# Designing a minibinder for general stress protein 26

The target is general stress protein 26 from Pseudomonadota, possibly a single domain of it.

Target sequence: MQRSQEFKNVAQAMGKIDFCMMQTVGEQGVRTRPMSNNGEVEYDGDNWFFTSADTVKVREIQQDARVQLVFVDSQAVNFIAVWGRGEVVEDAGLKKKLWREELKEWFPEGPEDKDVLLIKVSATRIQSWGQMGEHVLHLDA

The site spans a sheet of strands and the neighbouring loops and helices, mixing hydrophobic and charged side chains. The binder is a helical miniprotein of 67 residues.

Starting sequence: GNLDLGLSSENLQAWVDFLKLLKAWDKFKASKGKKKRKKARKAFLKAVSKFPDPDVNAIRKALAKRQ

This is the structural model for those sequences.
């Protein structure tokens, strides 16, 4: 899959941002919470997040896959919004591959914890603003 | 449509709180020494606590006993 220079610029900027806001669709409206971004993984159109299985975001994503992520660079004036589809993933090998040691502060049982799941957010549209310029990217049809 | 979940006026307070969370995180990353790092970590956890449960409560519980 070939990626434009605009996509590569967005991916590089996203990799420097440690937290994003994740918005999910609930019965009583949109819910939002901060999620940790793994900048060590090269962004390819999919974002991966660790989560506890017994949470509202997991239930909401399983019922309505629409997800928005918003990355804000607090040092530079750069904003990245990702609209995509979320999927809850149960995959022990992938958890070990994506695991980072600092995650033990959030998930002390480590990557073998069966109550820890992954959320995959596959982007369909990305929009960026700020010093990197204003861009709109469409990632599927 | 409903696929466009962008920012709305009712989310404004959540975004103010998020910017404060990012600032507290930056201070934690830059902190040196056990005392300053512990203080910065406490401030970060306080910023996290402003977001709705239950998604935030699991994070708070995992971190609260590590100070």
């Amino acid at each position: 899959m070939q990626r434009s220079q605009e996509f590569k610029n967005v991916a590089q900027a996203m990799g420097k941002i440690d937290f994003c806001m994740m918005q999910t669709v609930g019965e009583q409206g949109v819910r939002t919470r901060p999620m940790s971004n793994n900048g060590e993984v090269e962004y390819d159109g999919d974002n991966w997040f660790f989560t506890s299985a017994d949470t509202v975001k997991v239930r909401e994503i399983q019922q309505d896959a629409r997800v928005q992520l918003v990355f804000v660079d607090s040092q530079a004036v750069n904003f990245i919004a990702v609209w995509g589809r979320g999927e809850v993933v149960e995959d022990a090998g992938l958890k070990k591959k994506l695991w980072r040691e600092e995650l033990k502060e959030w998930f002390p049982e480590g990557p073998e914890d069966k109550d820890v799941l992954l959320i995959k957010v596959s982007a369909t549209r990305i929009q960026s603003w700020g010093q990197m310029g204003e861009h709109v990217l469409h990632l599927d049809a | 449509g409903n696929l466009d979940l962008g920012l709305s006026s009712e989310n404004l307070q959540a975004w103010v709180d998020f910017l404060k969370l990012l600032k507290a995180w930056d201070k934690f990353k830059a902190s040196k020494g056990k005392k300053k790092r512990k203080k910065a970590r406490k401030a970060f956890l306080k910023a996290v606590s402003k977001f709705p449960d239950p998604d935030v409560n699991a994070i708070r519980k995992a971190l609260a006993k590590r100070q």

At the outset, the binder's helix 1 lies across target Phe19, Met21 and Pro34, while helix 3 reaches target Trp106. Every structure and change in binding here comes from computation, not measurement. Each variant applies several swaps to the running best. Residues belong to the binder unless they, or the group they are listed in, are marked as the target's.

## The central sheet and its rim

What is the expected binding outcome of G6D+A58T+R60Y+K61H?

Result: Probably improved binding, and this variant becomes the running best. The binder shifts, and helix 3 finds new partners: Thr58 rests on target Met35, Tyr60 on target Leu103 and His61 on target Asn38. Asp6, in the N-terminal loop, only grazes the surface. A better seat for helix 3 plausibly outweighs lost contacts with target Trp106, though no single swap can take the credit.

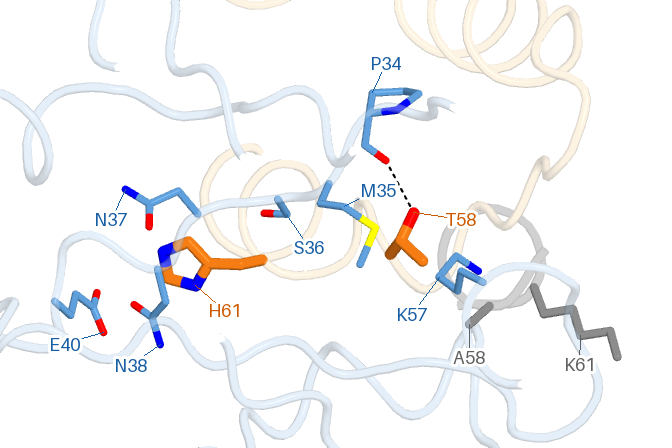
A58T and K61H near target Met35, Ser36 and Asn38, with the old binder laid onto the new pose, old side chains gray, new ones orange and target residues blue. These views use one predicted model apiece and draw its polar contacts as dashes; the text counts only contacts that most of the models share.

Does F18L+K29M+R41D+I59L undermine what the running best already does well?

Result: Yes, it undermines predicted binding. In helix 1, Phe18 spans target Phe19, Cys20, Met21, Pro34 and Val72, whereas the smaller leucine reaches only target Met21. Uncharged Met29 gives up the salt bridge to target Asp18. These losses seem the likeliest causes, since Leu59 keeps isoleucine's partners and position 41, in helix 2, is marginal to begin with.

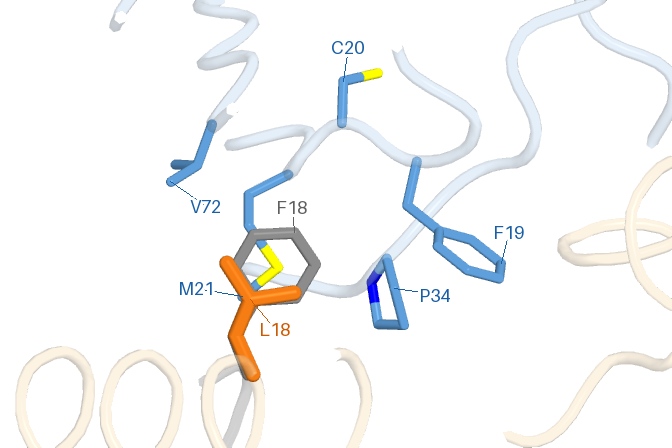
F18L beside target Phe19, Met21, Pro34 and Val72.

Which label fits R41F+D53Q+Y60M+A62G: beneficial, detrimental, or neutral?

Result: Neutral, by prediction, so the running best stays. In the loop before helix 3, Gln53 drops aspartate's salt bridges to target Arg33 and Lys57. Met60 trades target Leu103 for target Trp106, Gly62 leaves target Phe19, and Phe41 finds no partner. New hydrogen bonds to the backbone of target Val30 may compensate.

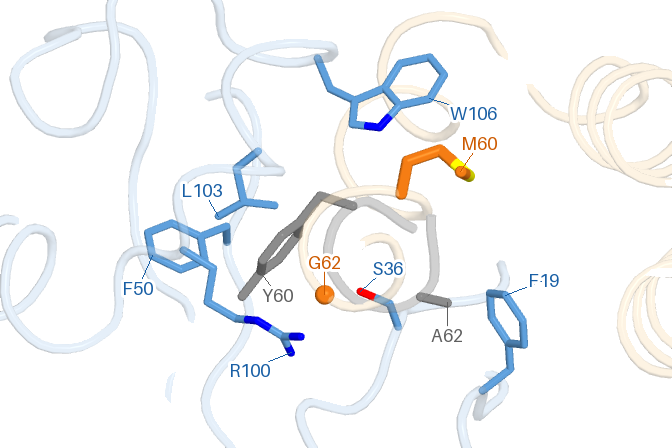
Y60M and A62G among target Phe19, Ser36, Leu103 and Trp106.

Does L3F+D26K+I59Q+Y60I leave binding unchanged?

Result: No, modelled binding goes down. Polar Gln59 exchanges isoleucine's packing against target Phe19, Pro34 and Met35 for a hydrogen bond to the backbone of target Phe50. The binder shifts, and Ile60 moves from target Leu103 onto part of the vacated patch. Phe3 and Lys26 both stay in contact, so the disturbance to helix 3 is a reasonable suspect.

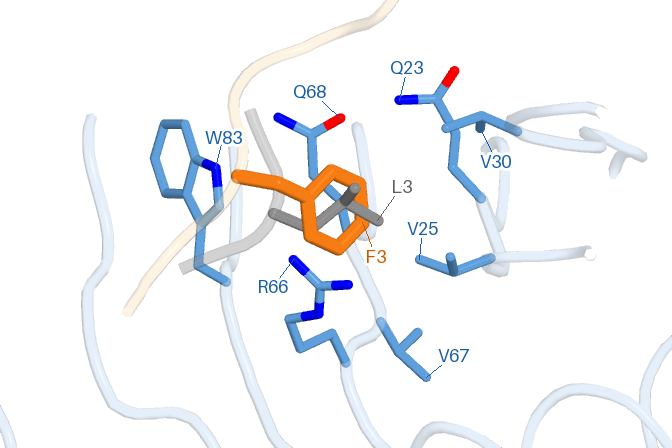
L3F against target Val25, Val30, Arg66 and Trp83.

What is the expected binding outcome of D6N+F18M?

Result: Probably diminished binding. Met18 holds target Phe19 and Met21 but loses target Cys20, Pro34 and Val72, while position 6 has little contact to lose. As with leucine, hydrophobicity alone appears insufficient: a broad, rigid ring covers more of this sheet.

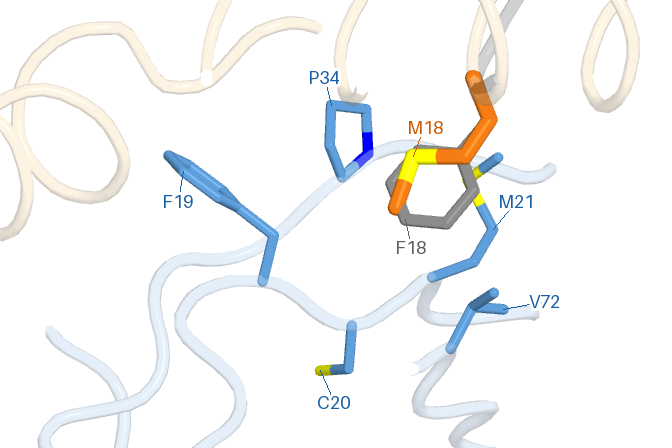
F18M beside target Phe19, Cys20, Met21, Pro34 and Val72.

Does L5Y+R41Q+F44W+D55R undermine the strengths of the running best?

Result: Yes, computed binding weakens. Loop residue Asp55 pairs with target Lys57 and hydrogen-bonds to the backbone of target Ser52. Arginine reverses the charge and lies on target Trp106 in a shifted pose, perhaps repelled by the lysine. Tyr5 also loses leucine's contact with target Gln68, while Trp44 stays on target Phe19 and Gln41 is unengaged.

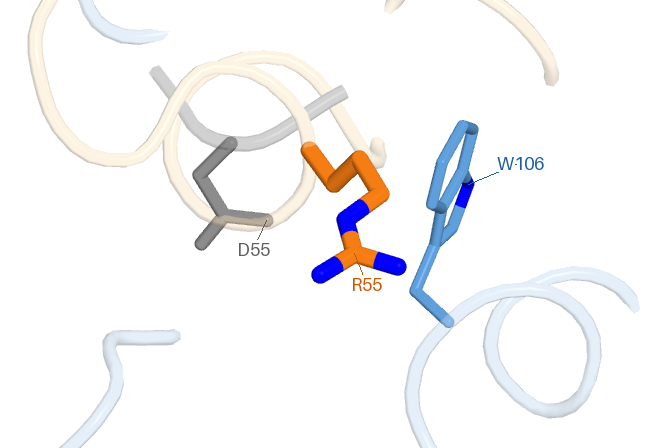
D55R near target Trp106, with the old binder laid onto the new pose.

## The binder's ends and the target's Phe19 patch

Is N2E+L21M+F51N+R66Y beneficial, detrimental, or neutral?

Result: Beneficial in the prediction, and all four swaps carry forward. Glu2 stays against target Trp83 and adds a salt bridge to target Arg125. The binder's flexible Met21, in helix 1, reaches target Phe19 as well as target Pro34. These gains may explain the outcome, since Asn51 covers less surface than phenylalanine and Tyr66 has no stable partner in this model.

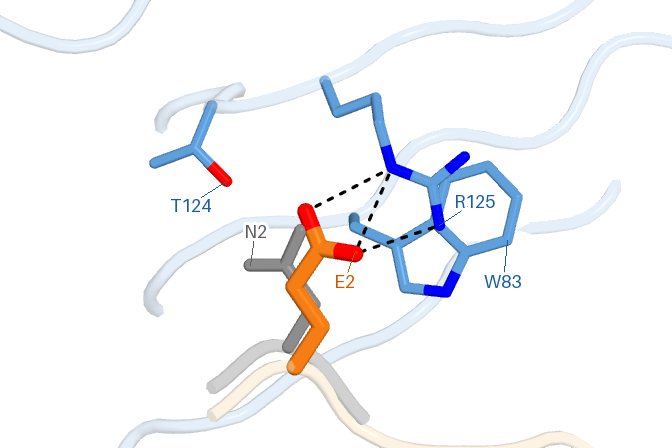
N2E beside target Trp83, Thr124 and Arg125.

Does M21L+L22T+I59Q+Y60M leave binding unchanged?

Result: No, predicted binding goes down. The contacts explain little. Positions 21 and 22 keep their partners, and position 59 now has none, before or after the swap. The visible change is that Met60 lies on target Trp106, whereas tyrosine meets target Arg100 and Leu103, but Y60M also appears in an earlier neutral variant.

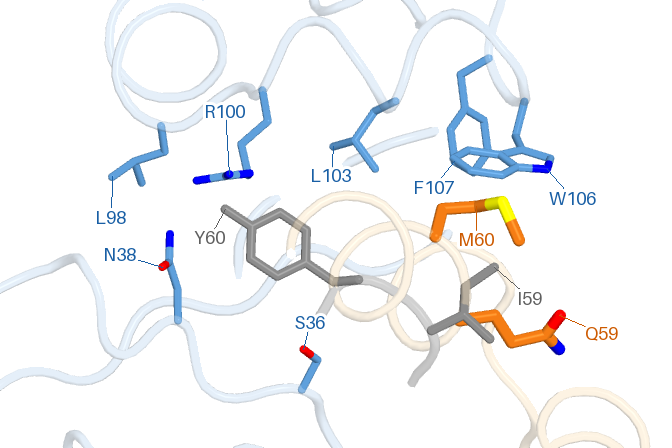
Y60M and I59Q near target Arg100, Leu103, Trp106 and Phe107.

What is the expected binding outcome of L22S+N51M+D53Y+N57K?

Result: Probably greatly diminished binding. Small, polar Ser22 lets go of target Phe19, Met51 leaves target Pro34, and the binder's Lys57 makes no lasting contact. Tyr53 touches target Pro34 but forfeits the salt bridges to target Arg33 and Lys57. The neutral D53Q variant loses those too, so tyrosine's bulk or the combined losses may be responsible.

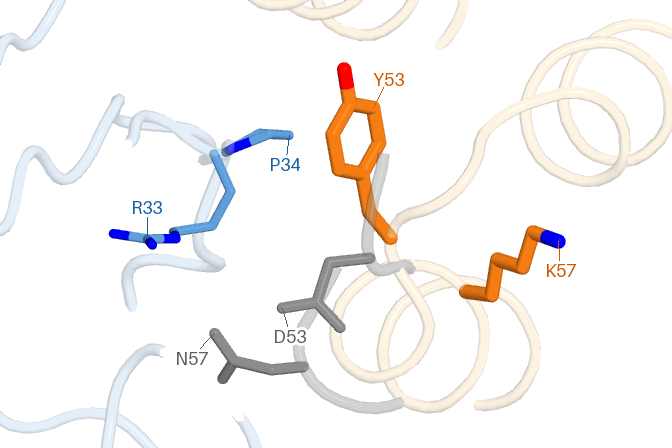
D53Y and N57K with target Arg33 and Pro34, the old binder overlaid on the new pose.

## Helix 3 and the flanking contacts

Does P54M+N57I undermine what the running best already does well?

Result: No, it is predicted to build on it, and becomes the running best. Near the start of helix 3, Asn57 merely brushes target Phe50, whereas Ile57 nestles among target Phe50, Thr51, Trp99, Leu103 and Phe107. This largely hydrophobic pocket plausibly prefers a branched hydrocarbon to an amide. Met54 adds a contact with target Pro34 that proline lacks, so both swaps may contribute.

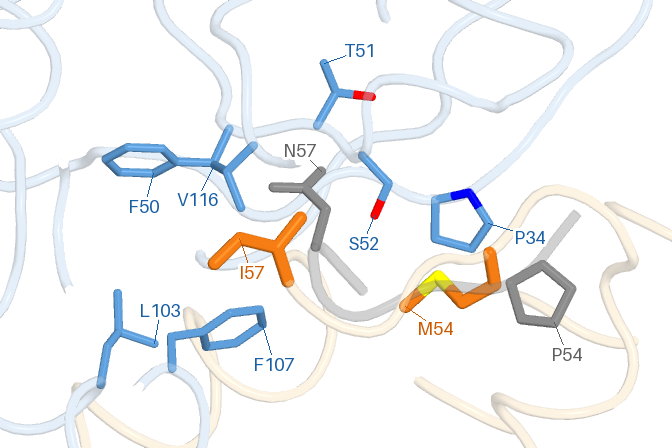
N57I and P54M with target Pro34, Phe50, Leu103 and Phe107, the old binder overlaid on the new pose.

Which label fits D4L+Y66K: beneficial, detrimental, or neutral?

Result: Strongly detrimental, as modelled. In the running best, Tyr66 at the end of helix 3 now leans on target Asp18 and hydrogen-bonds to it. Lysine does neither, despite its complementary charge. Position 4 only skims the target as either residue, although an effect on the loop's shape cannot be excluded.

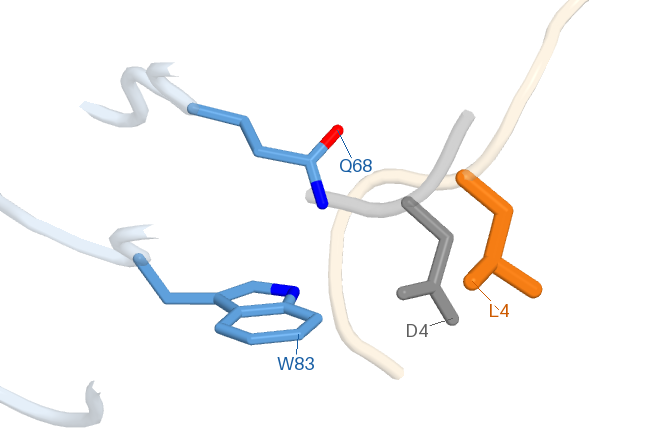
D4L near target Gln68 and Trp83.

Does L3I+L5P+F18R+M21H leave binding unchanged?

Result: No, predicted binding falls sharply. The variant cannot be placed reliably, so its contacts are unknown. It replaces Phe18 and Met21, which cover target Phe19 and Pro34, with charged or polar groups that are probably costly to bury. It also alters Leu3 and Leu5 beside target Gln23, where proline could constrain the loop.

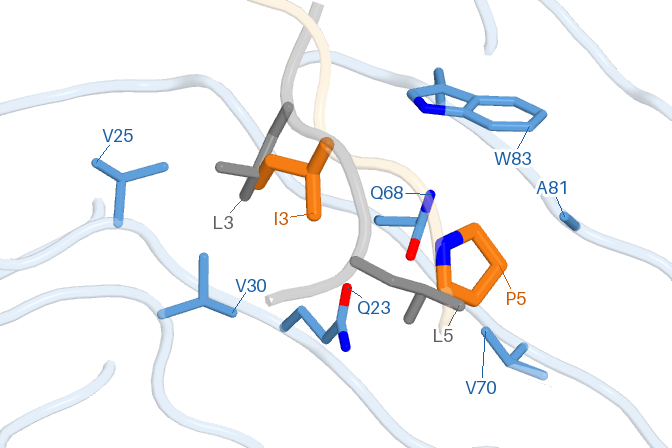
L3I and L5P with target Gln23, Val25, Val30 and Trp83.

What is the expected binding outcome of E2N+I57N+H61K+Y66R?

Result: Probably much weaker binding. Asn57 leaves the hydrophobic pocket for target Trp106, and Lys61 loses histidine's hydrogen bonds to target Ser36 and Asn38. Asn2 gives up the salt bridge to target Arg125. Arg66 does pair with target Asp18, but that apparently cannot offset a loosened helix 3.

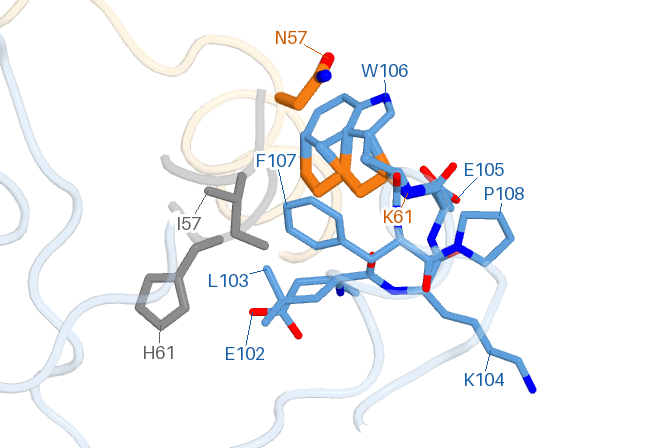
H61K and I57N near target Glu102, Leu103 and Trp106, the old binder overlaid on the new pose.

## The aromatic pocket and the N-terminal loop

Does N51F+I57V+Y60F+H61Y undermine the strengths of the running best?

Result: No, it is expected to keep pace, and the running best stays. Val57 still occupies the pocket, Phe60 lies on target Trp106 and Phe107, and Tyr61 preserves a hydrogen bond to target Asn38. Phe51 loses a hydrogen bond but reaches target Met21. Keeping similar chemistry along helix 3 probably explains the tolerance.

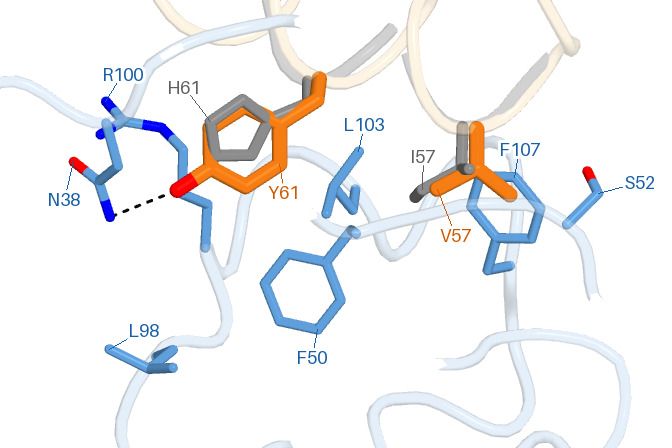
H61Y and I57V among target Asn38, Phe50, Leu103 and Phe107.

Is M21F+I57D+Y60I+K65R beneficial, detrimental, or neutral?

Result: Severely detrimental to computed binding. Asp57 hydrogen-bonds to target Ser52 but puts a charge against target Phe50, Phe107 and Val116, where shedding water is likely expensive. Ile60 moves from target Trp106 toward the pocket. Phe21 keeps methionine's partners, and Arg65 retains the salt bridge to target Asp18, so suspicion falls mainly on positions 57 and 60.

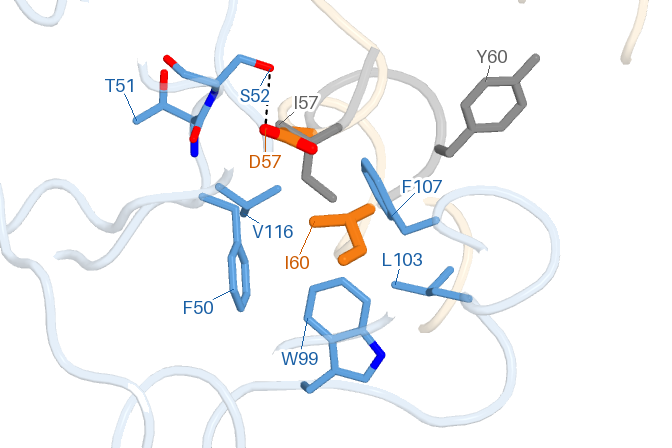
I57D and Y60I among target Phe50, Ser52, Trp99 and Phe107.

Does E2N+Y60K leave binding unchanged?

Result: Yes, it is about unchanged in the prediction, and the swaps are not kept. Asn2 loses the salt bridge to target Arg125 but stays on target Trp83. Lys60 retains tyrosine's contact with target Trp106 and adds target Phe107, presumably using its long hydrocarbon stem. Neither that salt bridge nor a ring at position 60 seems essential.

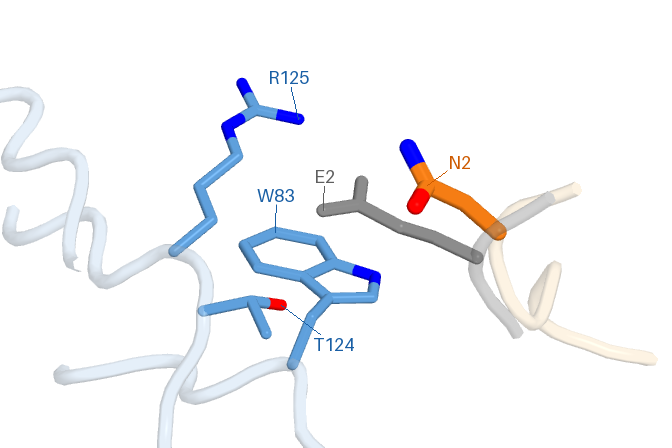
E2N beside target Trp83, Thr124 and Arg125.

What is the expected binding outcome of L5F+P52V?

Result: Probably unchanged binding, so the running best stays. Phe5 loses leucine's contact with target Gln23 and only grazes target Gln68. Val52 gains a contact with target Pro34, while neighbouring Asn51 releases target Thr32 and Arg33. These small loop changes may cancel out.

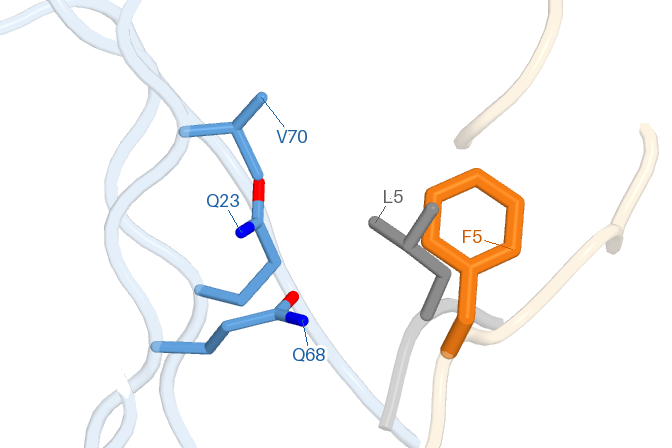
L5F near target Gln23, Gln68 and Val70.

## The whole interface

The overall best design carries G6D+A58T+R60Y+K61H, N2E+L21M+F51N+R66Y and P54M+N57I. It is predicted to bind far better than the start, with a confidently modelled interface.

Final sequence: GELDLDLSSENLQAWVDFLKMLKAWDKFKASKGKKKRKKARKAFLKAVSKNPDMDVITIYHALAKYQ

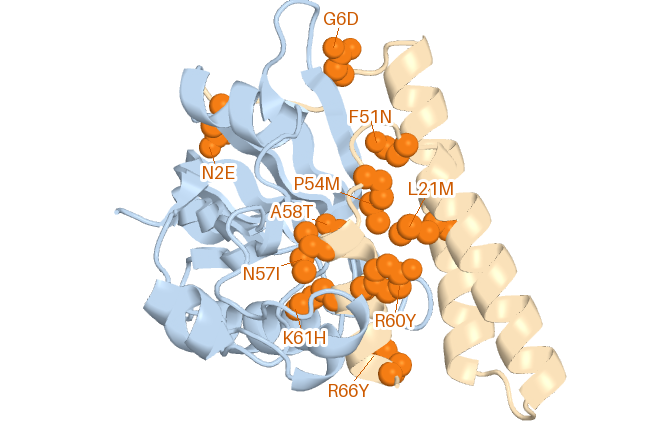
The final complex, with the target pale blue, the binder pale orange and side chains that differ from the start as orange spheres.

What does this target want from a binder? Because swaps come in groups, each preference is an inference. The predictions favor covering two hydrophobic areas. On the sheet around target Phe19 and Pro34, they favor an aromatic Phe18 supported by nonpolar residues at 21 and 22, with Met54 alongside. In the pocket around target Phe50 and Phe107, they favor isoleucine or valine at 57.

Around these areas, they favor matched polar groups: Asp55 facing target Lys57, histidine or tyrosine at 61 facing target Asn38, and Tyr66 facing target Asp18. Positions 2, 5, 51 and 60 allow some variety, although both variants with Ile60 fare worse.

The predictions argue against losing the ring at 18, making 22 or 59 polar, placing an amide or a charge at 57, and putting positive side chains at 55 or 66.